The site examined here sets a mixed chemical problem: a greasy strip along the target's helices, bordered by positively charged side chains, with a few loop residues at the rim. A binder has to bury oily surface against the strip and also answer the charge around it. The target is an HTH-like domain-containing protein from Ruminococcus, and the binder is a nanobody of 112 residues. Structures and outcomes alike are computed here; nothing was measured in the laboratory.

Target sequence: MKGAIFMKQIFVLTYNYTNKKLAQMAIACVIRCRSTHGKQLRVRDIIEMNRPGLYQQLSRGDKCRVGRAVSKLYNQGMLPHLTKGKKKGSTNTYFC

Starting nanobody: EVQLVESGGGLVQAGGSLRLSCVASGIIDDDDLMAWYRQPPGNERDWVATIVGGITDYADSVKGRFTVSRDNAKNTLYLQMNSLEPEDTATYYCWDYDLDIWGQGTLVTVSS

A model of the two together, with the target as the first chain:
Amino acid sequence: MKGAIFMKQIFVLTYNYTNKKLAQMAIACVIRCRSTHGKQLRVRDIIEMNRPGLYQQLSRGDKCRVGRAVSKLYNQGMLPHLTKGKKKGSTNTYFC
Amino acid sequence: EVQLVESGGGLVQAGGSLRLSCVASGIIDDDDLMAWYRQPPGNERDWVATIVGGITDYADSVKGRFTVSRDNAKNTLYLQMNSLEPEDTATYYCWDYDLDIWGQGTLVTVSS
């Protein structure tokens, strides 16, 4: 039952949404994130935790843009629930 | 150039209601990610609600009391605030993600 509902949601996201909308939905996942369960997560991990399959549907360019957008939003105080963690390589991590 | 103008703030007693409006002065994509934020006096800006593609989400502190909605024909984003508490006192800002623009804010004061 859950698997079937989950697959329909992923299919709807893939089929019915533009790349712009998918990127904005990915940003919304980060804005609404309330818990990383004690882990310092990359943006892609936060997105996948909130909407499985969404990050994989983003173009490579949009994946990069989303990562930069999250850093910008964090620095602007738009992500007050998140704390910046240690970098993983050159990639920022966040937790809450 | 597009501007966002918030309105509808004012003084209200605890338990009361207000409806905030955010009117865009130019063309905004009907599906843009938009949000309400608030800044309590002397405190940091805090997220209130988002809307994107008909999907809404709320901070835990306002869930069940606040409703974000969008009227695309009027280029207007709304925040219906019910059961207001003194802790809701803040300047409320409308934000459009894609355009990266803010309104000037509208002050809400909730008295005990």
């Amino acid at each position: 039952m859950k698997g079937a509902i989950f697959m329909k949601q992923i299919f709807v996201l893939t089929y019915n949404y533009t790349n712009k909308k998918l990127a904005q939905m990915a940003i919304a996942c980060v804005i609404r994130c309330r818990s990383t369960h004690g882990k310092q997560l990359r943006v892609r991990d936060i997105i996948e935790m909130n909407r499985p399959g969404l990050y994989q549907q983003l173009s490579r360019g949009d994946k990069c843009r989303v990562g930069r957008a999250v850093s910008k939003l964090y620095n602007q105080g738009m992500l007050p629930h998140l704390t910046k963690g240690k970098k993983k390589g050159s990639t920022n991590t966040y937790f809450c | 150039e597009v501007q966002l103008v918030e309105s509808g703030g004012g003084l209200v007693q605890a338990g009361g209601s207000l409806r905030l409006s955010c009117v865009a002065s130019g063309i905004i994509d009907d599906d843009d990610l938009m949000a309400w934020y608030r800044q309590p006096p002397g405190n940091e800006r805090d997220w209130v609600a988002t809307i994107v593609g008909g999907i809404t989400d709320y901070a835990d502190s306002v869930k069940g009391r606040f409703t974000v909605s969008r009227d695309n024909a009027k280029n207007t984003l709304y925040l219906q605030m019910n059961s207001l508490e003194p802790e809701d006192t803040a300047t409320y800002y409308c934000w459009d993600y894609d355009l990266d623009i803010w309104g000037q804010g509208t002050l809400v004061t909730v008295s005990s």

Residues are numbered sequentially along each chain shown, not by an antibody scheme. On the target, I27, A28, I31, A69 and L73 form the greasy strip, with Q24 beside it; K20, K21 and K72 supply helix charge, and R32, R34 and R51 add more. M78 and P80 lie in a loop. In the starting model, the binder's L33, W95 and Y97 covered the strip, Y37 and W102 met M78, and acids in all three CDRs faced the basic residues. Each step below was compared with the baseline, the best design up to that point.

### Step 1: D100→E

The substitution at CDR3 position 100 made predicted binding clearly stronger, and E100 was carried into the baseline. The original aspartate formed a salt bridge with the target's K72, and glutamate formed the same one. The change therefore kept the negative charge and lengthened the side chain. That extra reach may suit K72 better, although the listed contacts show no difference that would prove it.

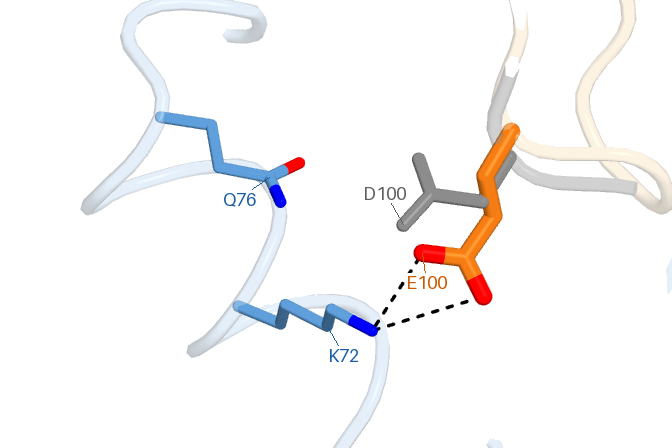
Close-up of D100→E, with the old side chain in gray, the new one in orange and target residues K72 and Q76 in blue. Only one of the repeated predictions is pictured each time, with dashes for its possible hydrogen bonds; a bond that most other predictions lack is treated as absent in the text.

### Step 2: D57→Y

Replacing this CDR2 aspartate with tyrosine was predicted to diminish binding sharply, so D57 stayed. In the baseline, D57 lay against the target's R32 and formed salt bridges with both R32 and R51. With tyrosine, the model could not settle on a reliable pose, so no replacement contacts can be read. The likely cost is the lost negative charge: tyrosine is neutral and cannot pair with two arginines as an acid can.

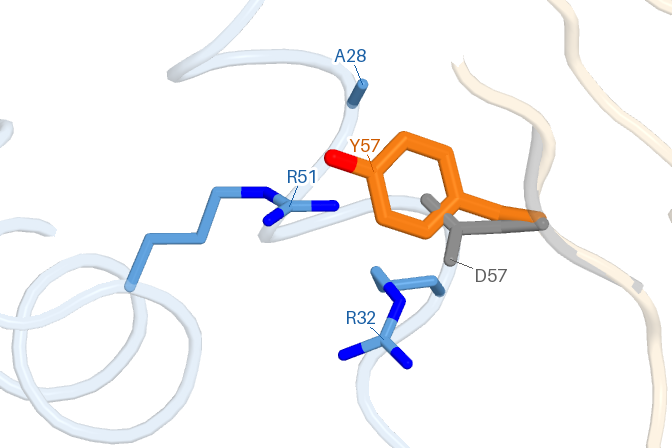
D57→Y laid onto the earlier design's pose, with target residues A28, R32 and R51.

### Step 3: T56→I / E100→D

One substitution put an oily isoleucine in CDR2, and the other returned position 100 to its original aspartate. Together they made the design much less likely to bind, by the model, and neither was kept. T56 had no steady contact with the target, while E100 held the salt bridge to K72. No dependable pose emerged for the pair. Step 1 had already favored glutamate over aspartate, but by a smaller margin than this drop, so T56→I may have contributed; the pair does not isolate it.

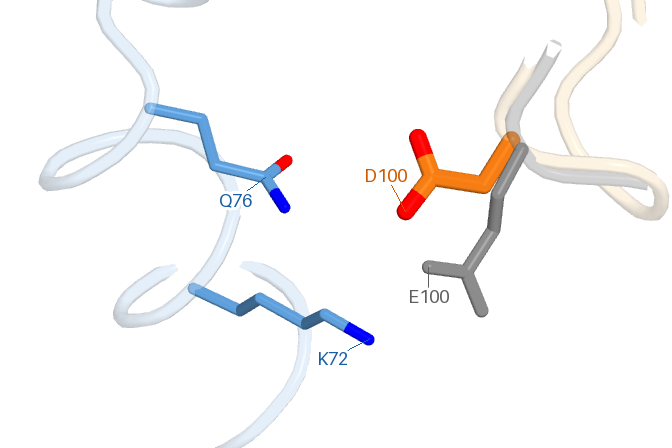
The E100→D part of the pair laid onto the earlier design's pose, with target residues K72 and Q76.

### Step 4: L33→D / Y97→D

Here two residues facing the greasy strip, L33 in CDR1 and Y97 in CDR3, both became aspartate. Computed binding went down steeply, and the baseline was unchanged. L33 had rested on the target's Q24 and I27 while its backbone hydrogen-bonded to Q24; Y97 had covered Q24, I27 and L73. The variant gave no trustworthy pose. Charged side chains are probably poor substitutes for oily and aromatic ones here, though the shares of the two changes cannot be separated.

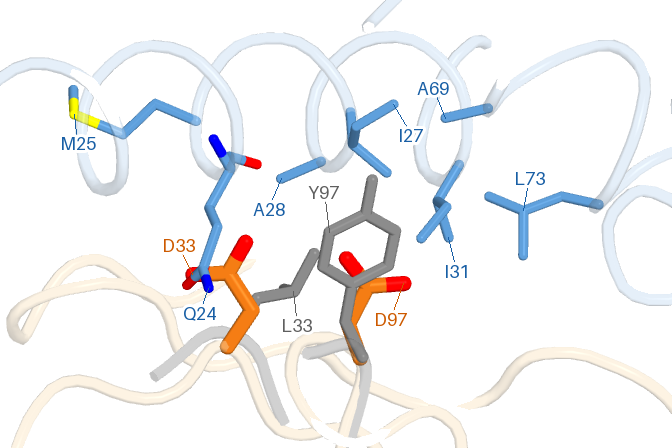
Y97→D and L33→D laid onto the earlier design's pose, with target residues Q24, M25, I27, A28, I31, A69 and L73.

### Step 5: G53→A

Adding a single methyl group in CDR2 left predicted binding about where it was, and G53 was retained. The glycine had only a marginal contact with the target's K21, whereas the alanine rested against it more fully. A small side chain evidently fits at this position in the model, but the additional contact brought no visible gain, perhaps because a methyl group offers a lysine little.

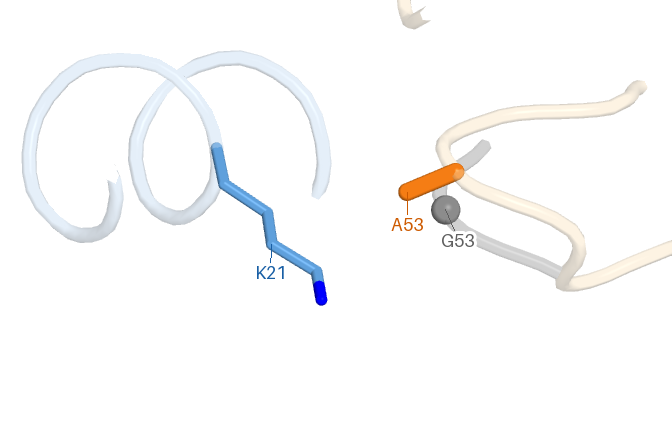
Close-up of G53→A beside target residue K21.

### Step 6: D29→N

Swapping this CDR1 aspartate for asparagine, close in size but uncharged, had almost no predicted effect, and the baseline kept D29. In that baseline the aspartate only grazed the target's Y17 and K20; the asparagine made no lasting contact at all. So little was lost because little was there. Another acid, D32, was still paired with K20, which may have made the charge at position 29 less important.

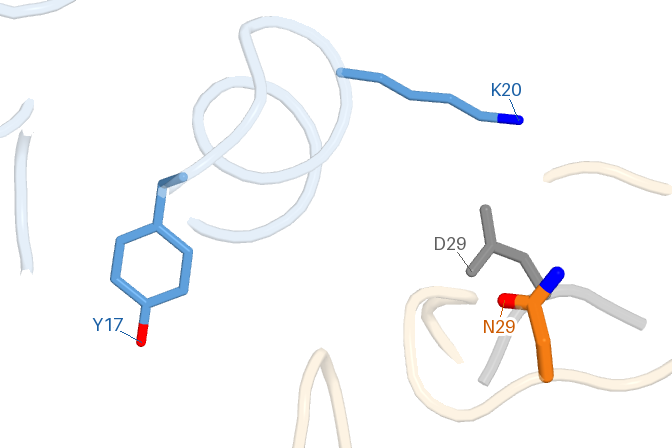
Close-up of D29→N near target residues Y17 and K20.

### Step 7: T50→F

The predicted effect of putting phenylalanine at this CDR2 position was strongly negative, and T50 remained. The threonine had touched the target's I31 only lightly. Phenylalanine made fuller contact, lying against A28 and R32, yet the design fared far worse. The contacts alone do not explain this. A plausible reading is that the large ring crowded a space suited to a small side chain, so that local contact was gained at the expense of the overall fit.

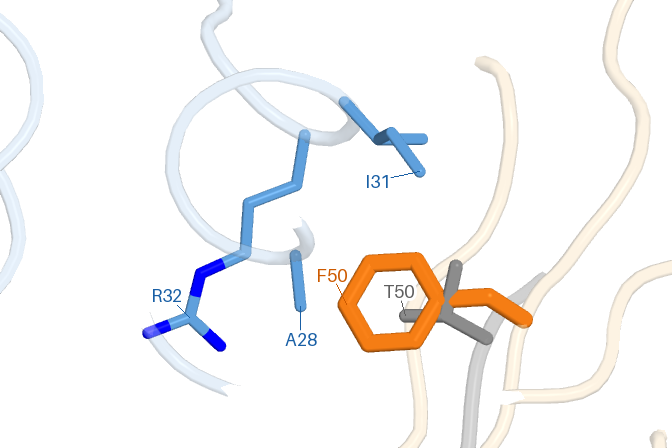
Close-up of T50→F with target residues A28, I31 and R32.

### Step 8: L33→Y

With tyrosine in place of the CDR1 leucine, predicted binding was much weaker, and L33 was kept. The leucine sat on the target's Q24 and I27, with its backbone also hydrogen-bonded to Q24. No pose for the tyrosine variant could be relied on. Tyrosine is aromatic, but it is also bulkier than leucine and carries a polar hydroxyl, so it may simply not fit where the compact, oily side chain did.

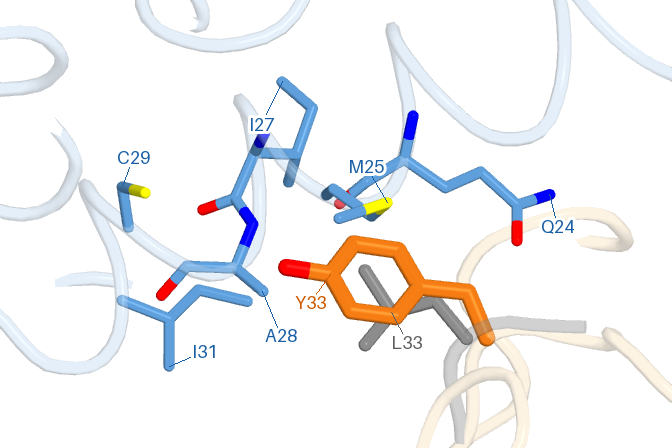
L33→Y laid onto the earlier design's pose, with target residues Q24, M25, I27, A28, C29 and I31.

### Step 9: V52→Y

This substitution, also to tyrosine but in CDR2, was predicted to weaken binding greatly. The baseline therefore kept V52, which lay against the target's Q24 and M25. The model offered no firm placement for the tyrosine variant, leaving no new contacts to compare. Size is the simplest suspect: valine is small and greasy, and a much larger ring could disturb the close approach of CDR2 to the helix.

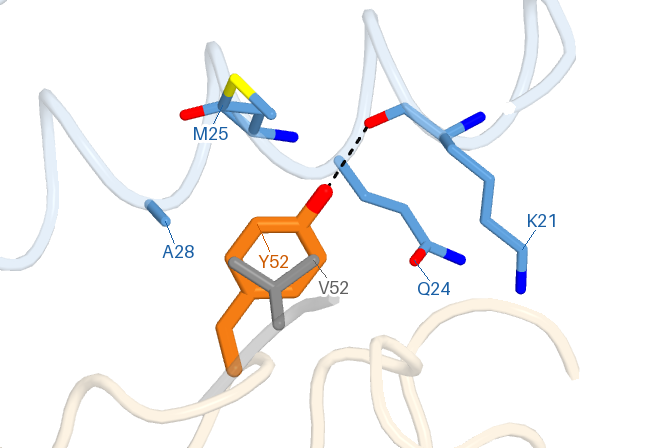
Close-up of V52→Y with target residues K21, Q24, M25 and A28.

### Step 10: D32→R

Reversing the charge at this CDR1 position made the design far less likely to bind, by the model, and D32 stayed in place. The aspartate formed a salt bridge with the target's K20. Arginine cannot do so, and the variant produced no convincing pose. Like charges repel, so a positive side chain facing a lysine-rich stretch of helix is a reasonable explanation for the loss.

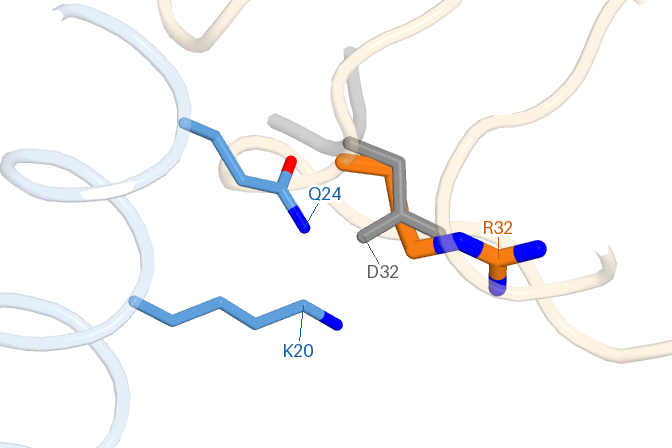
Close-up of D32→R with target residues K20 and Q24.

### Step 11: G53→A / G54→S

These neighboring CDR2 glycines became alanine and serine together. Predicted binding was essentially unchanged, and neither substitution was adopted. G53 had brushed the target's K21 and G54 had no steady contact. In the variant, A53 rested on Y17 and S54 grazed the same residue. Both new side chains are small, which probably explains why they were tolerated, but contact with Y17 at this edge of the site appeared to add little.

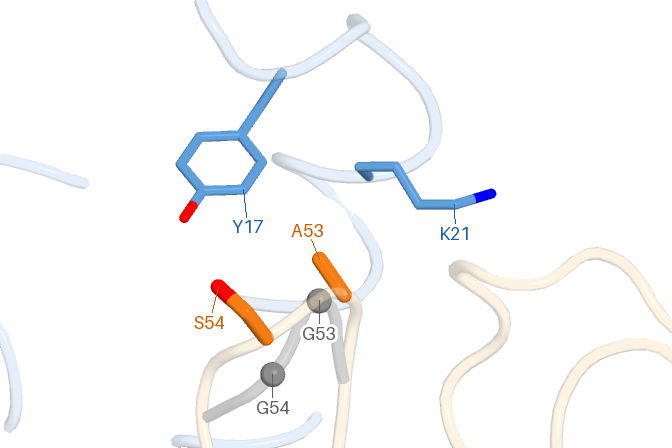
Close-up of G53→A and G54→S with target residues Y17 and K21.

### Step 12: D32→G / G54→S

This pair removed the side chain at position 32 in CDR1 and placed serine at position 54 in CDR2. It was predicted to boost binding by a large margin, and both substitutions entered the baseline. The result is surprising from the contacts: D32 gave up its salt bridge with the target's K20, and G32 only skimmed Q24. S54, like the glycine before it, made no steady contact. Serine had accompanied a neutral result in step 11, so D32→G probably mattered more, but it was not tested alone. One inference is that a small, neutral residue suits this spot better than an acid whose role other acids nearby can fill.

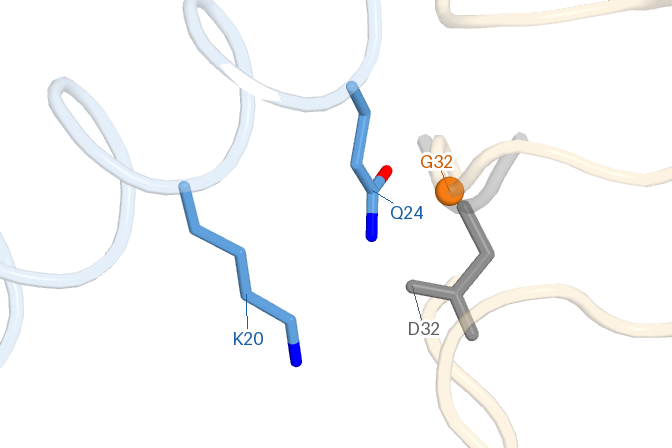
Close-up of D32→G with target residues K20 and Q24.

### Step 13: G53→S / Y97→S

Serine was introduced at both CDR2 position 53 and CDR3 position 97. Computed binding fell heavily, and the baseline did not change. Position 53 went from slight contact with the target's K21 to slight contact with Y17. Y97 had covered Q24 and I27, while S97 barely reached Q24. Loss of the aromatic surface at 97 is the likelier cause, since alanine at 53 had been harmless, but G53→S was not examined separately.

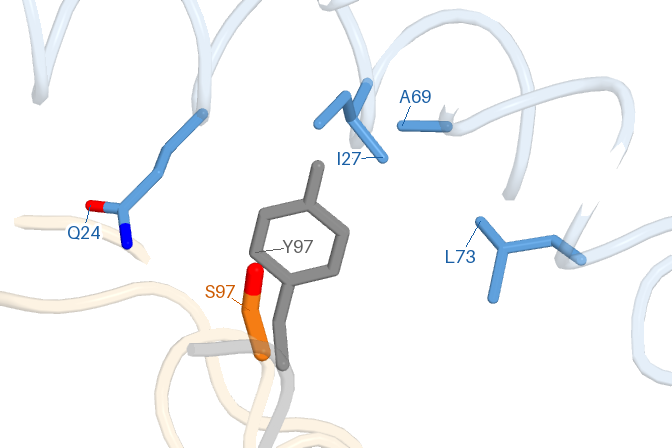
Close-up of Y97→S with target residues Q24, I27, A69 and L73.

### Step 14: D31→L

Exchanging this CDR1 aspartate for leucine gave much weaker predicted binding, and D31 was retained. The aspartate had made light contact with the target's K21 and Q24. Leucine lay on I27 and R65, its backbone hydrogen-bonded to Q24, but the binder had adopted a different pose. Removing a negative charge near K21 may have favored that shift; because the whole arrangement moved, the leucine's new contacts cannot be read as simple gains.

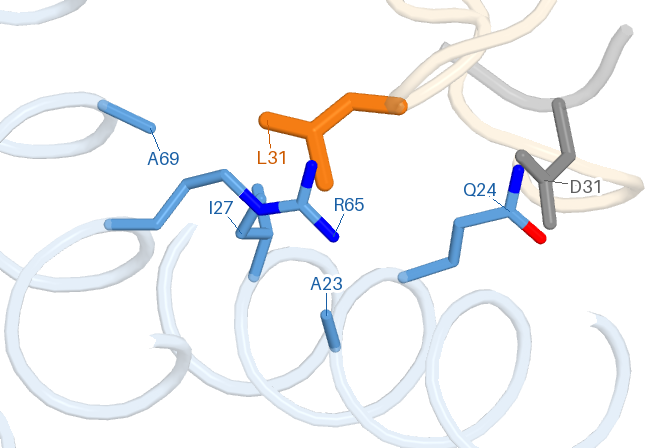
D31→L in its new pose, with the old binder laid onto it and target residues A23, Q24, I27, R65 and A69.

### Step 15: L33→G

Stripping the side chain from position 33 in CDR1 had a strongly negative predicted effect, so the leucine stayed. As before, L33 had covered the target's Q24 and I27 and hydrogen-bonded to Q24 through its backbone. The glycine variant yielded no pose worth reading. Glycine still has a backbone but no oily side chain, which suggests that the leucine's greasy surface was needed as well.

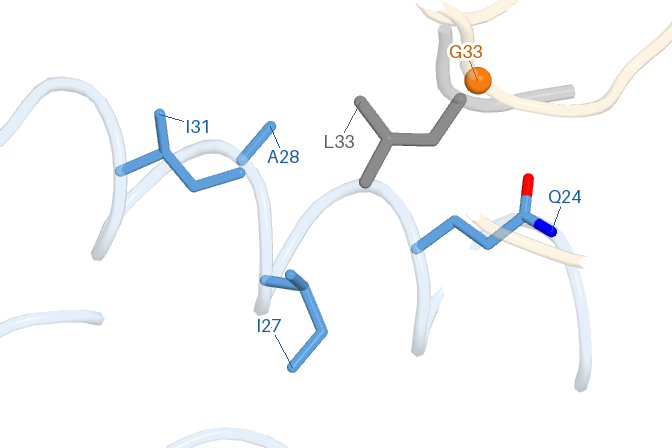
L33→G laid onto the earlier design's pose, with target residues Q24, I27, A28 and I31.

### Step 16: D98→E / E100→D

Two CDR3 acids exchanged lengths: aspartate 98 became glutamate, and glutamate 100 became aspartate. Predicted binding was far weaker, and the baseline was left as it stood. E98 kept the contact, salt bridge and hydrogen bond that D98 had made with the target's K20 and Q24. D100 kept its salt bridge with K72 and gained a hydrogen bond to Q76. Elsewhere, V52 lost its contact with Q24. These changes do not account for so large a drop; side-chain length may matter at one or both positions.

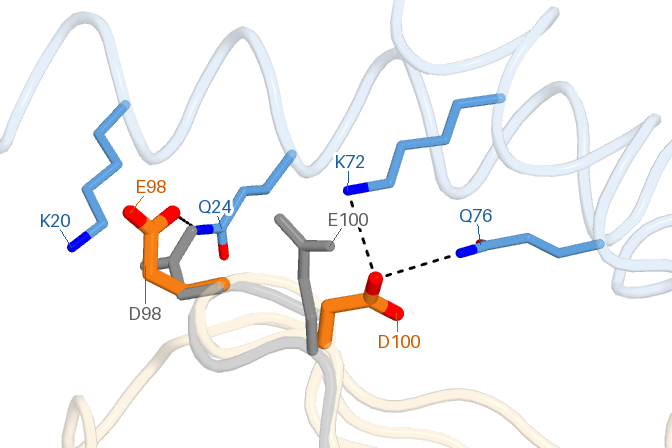
Close-up of D98→E and E100→D with target residues K20, Q24, K72 and Q76.

### The resulting design

The best design overall was the baseline from step 12, carrying D32→G, G54→S and D100→E. Its predicted binding was far stronger than the starting nanobody's, and its modelled interface was confident.

Final nanobody: EVQLVESGGGLVQAGGSLRLSCVASGIIDDDGLMAWYRQPPGNERDWVATIVGSITDYADSVKGRFTVSRDNAKNTLYLQMNSLEPEDTATYYCWDYDLEIWGQGTLVTVSS

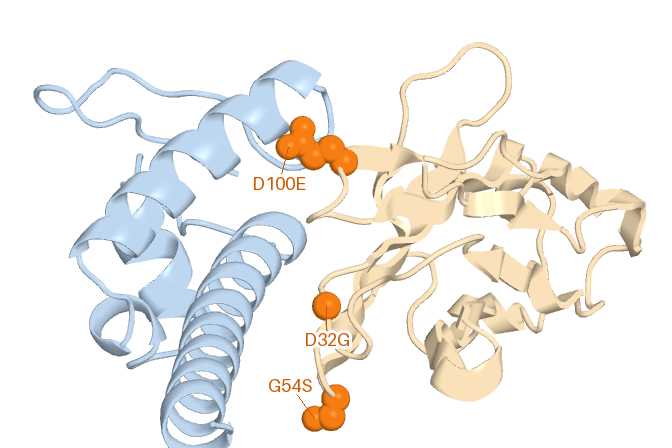
The whole final complex, with the target in pale blue, the binder in pale orange and the side chains that differ from the start as orange spheres.

### What this target wants from a binder

The predictions favor an oily center. At CDR1 position 33, leucine covered the target's Q24 and I27, and glycine and tyrosine each fared far worse; aspartate did too, alongside a change at 97. Position 97 appears to want an aromatic side chain, although both of its replacements were tested in pairs. W95 and W102, never varied, also covered greasy surface in the final model. In CDR2, the predictions favor small side chains at 50 and 52, where phenylalanine and tyrosine, respectively, were costly.

Around that center, they favor acids matched to particular basic residues: D57 for R32, D98 for K20 and E100 for K72. Glutamate was preferred to aspartate at 100 when tested alone; at 98, lengthening the acid is doubtful but not isolated. D31 is worth keeping, even though its direct contacts were light.

Not every acid was needed. Position 32 seems to prefer a small, neutral residue, with the caveat that G54→S came along, and arginine there should be avoided. Asparagine at 29 was tolerated while D32 was present, but has not been tested since D32 was lost. Small changes at 53 and 54 offered little by themselves. Overall, the predictions warn against bulk in CDR2 where it meets the helix, charge in the greasy center, and positive side chains facing K20.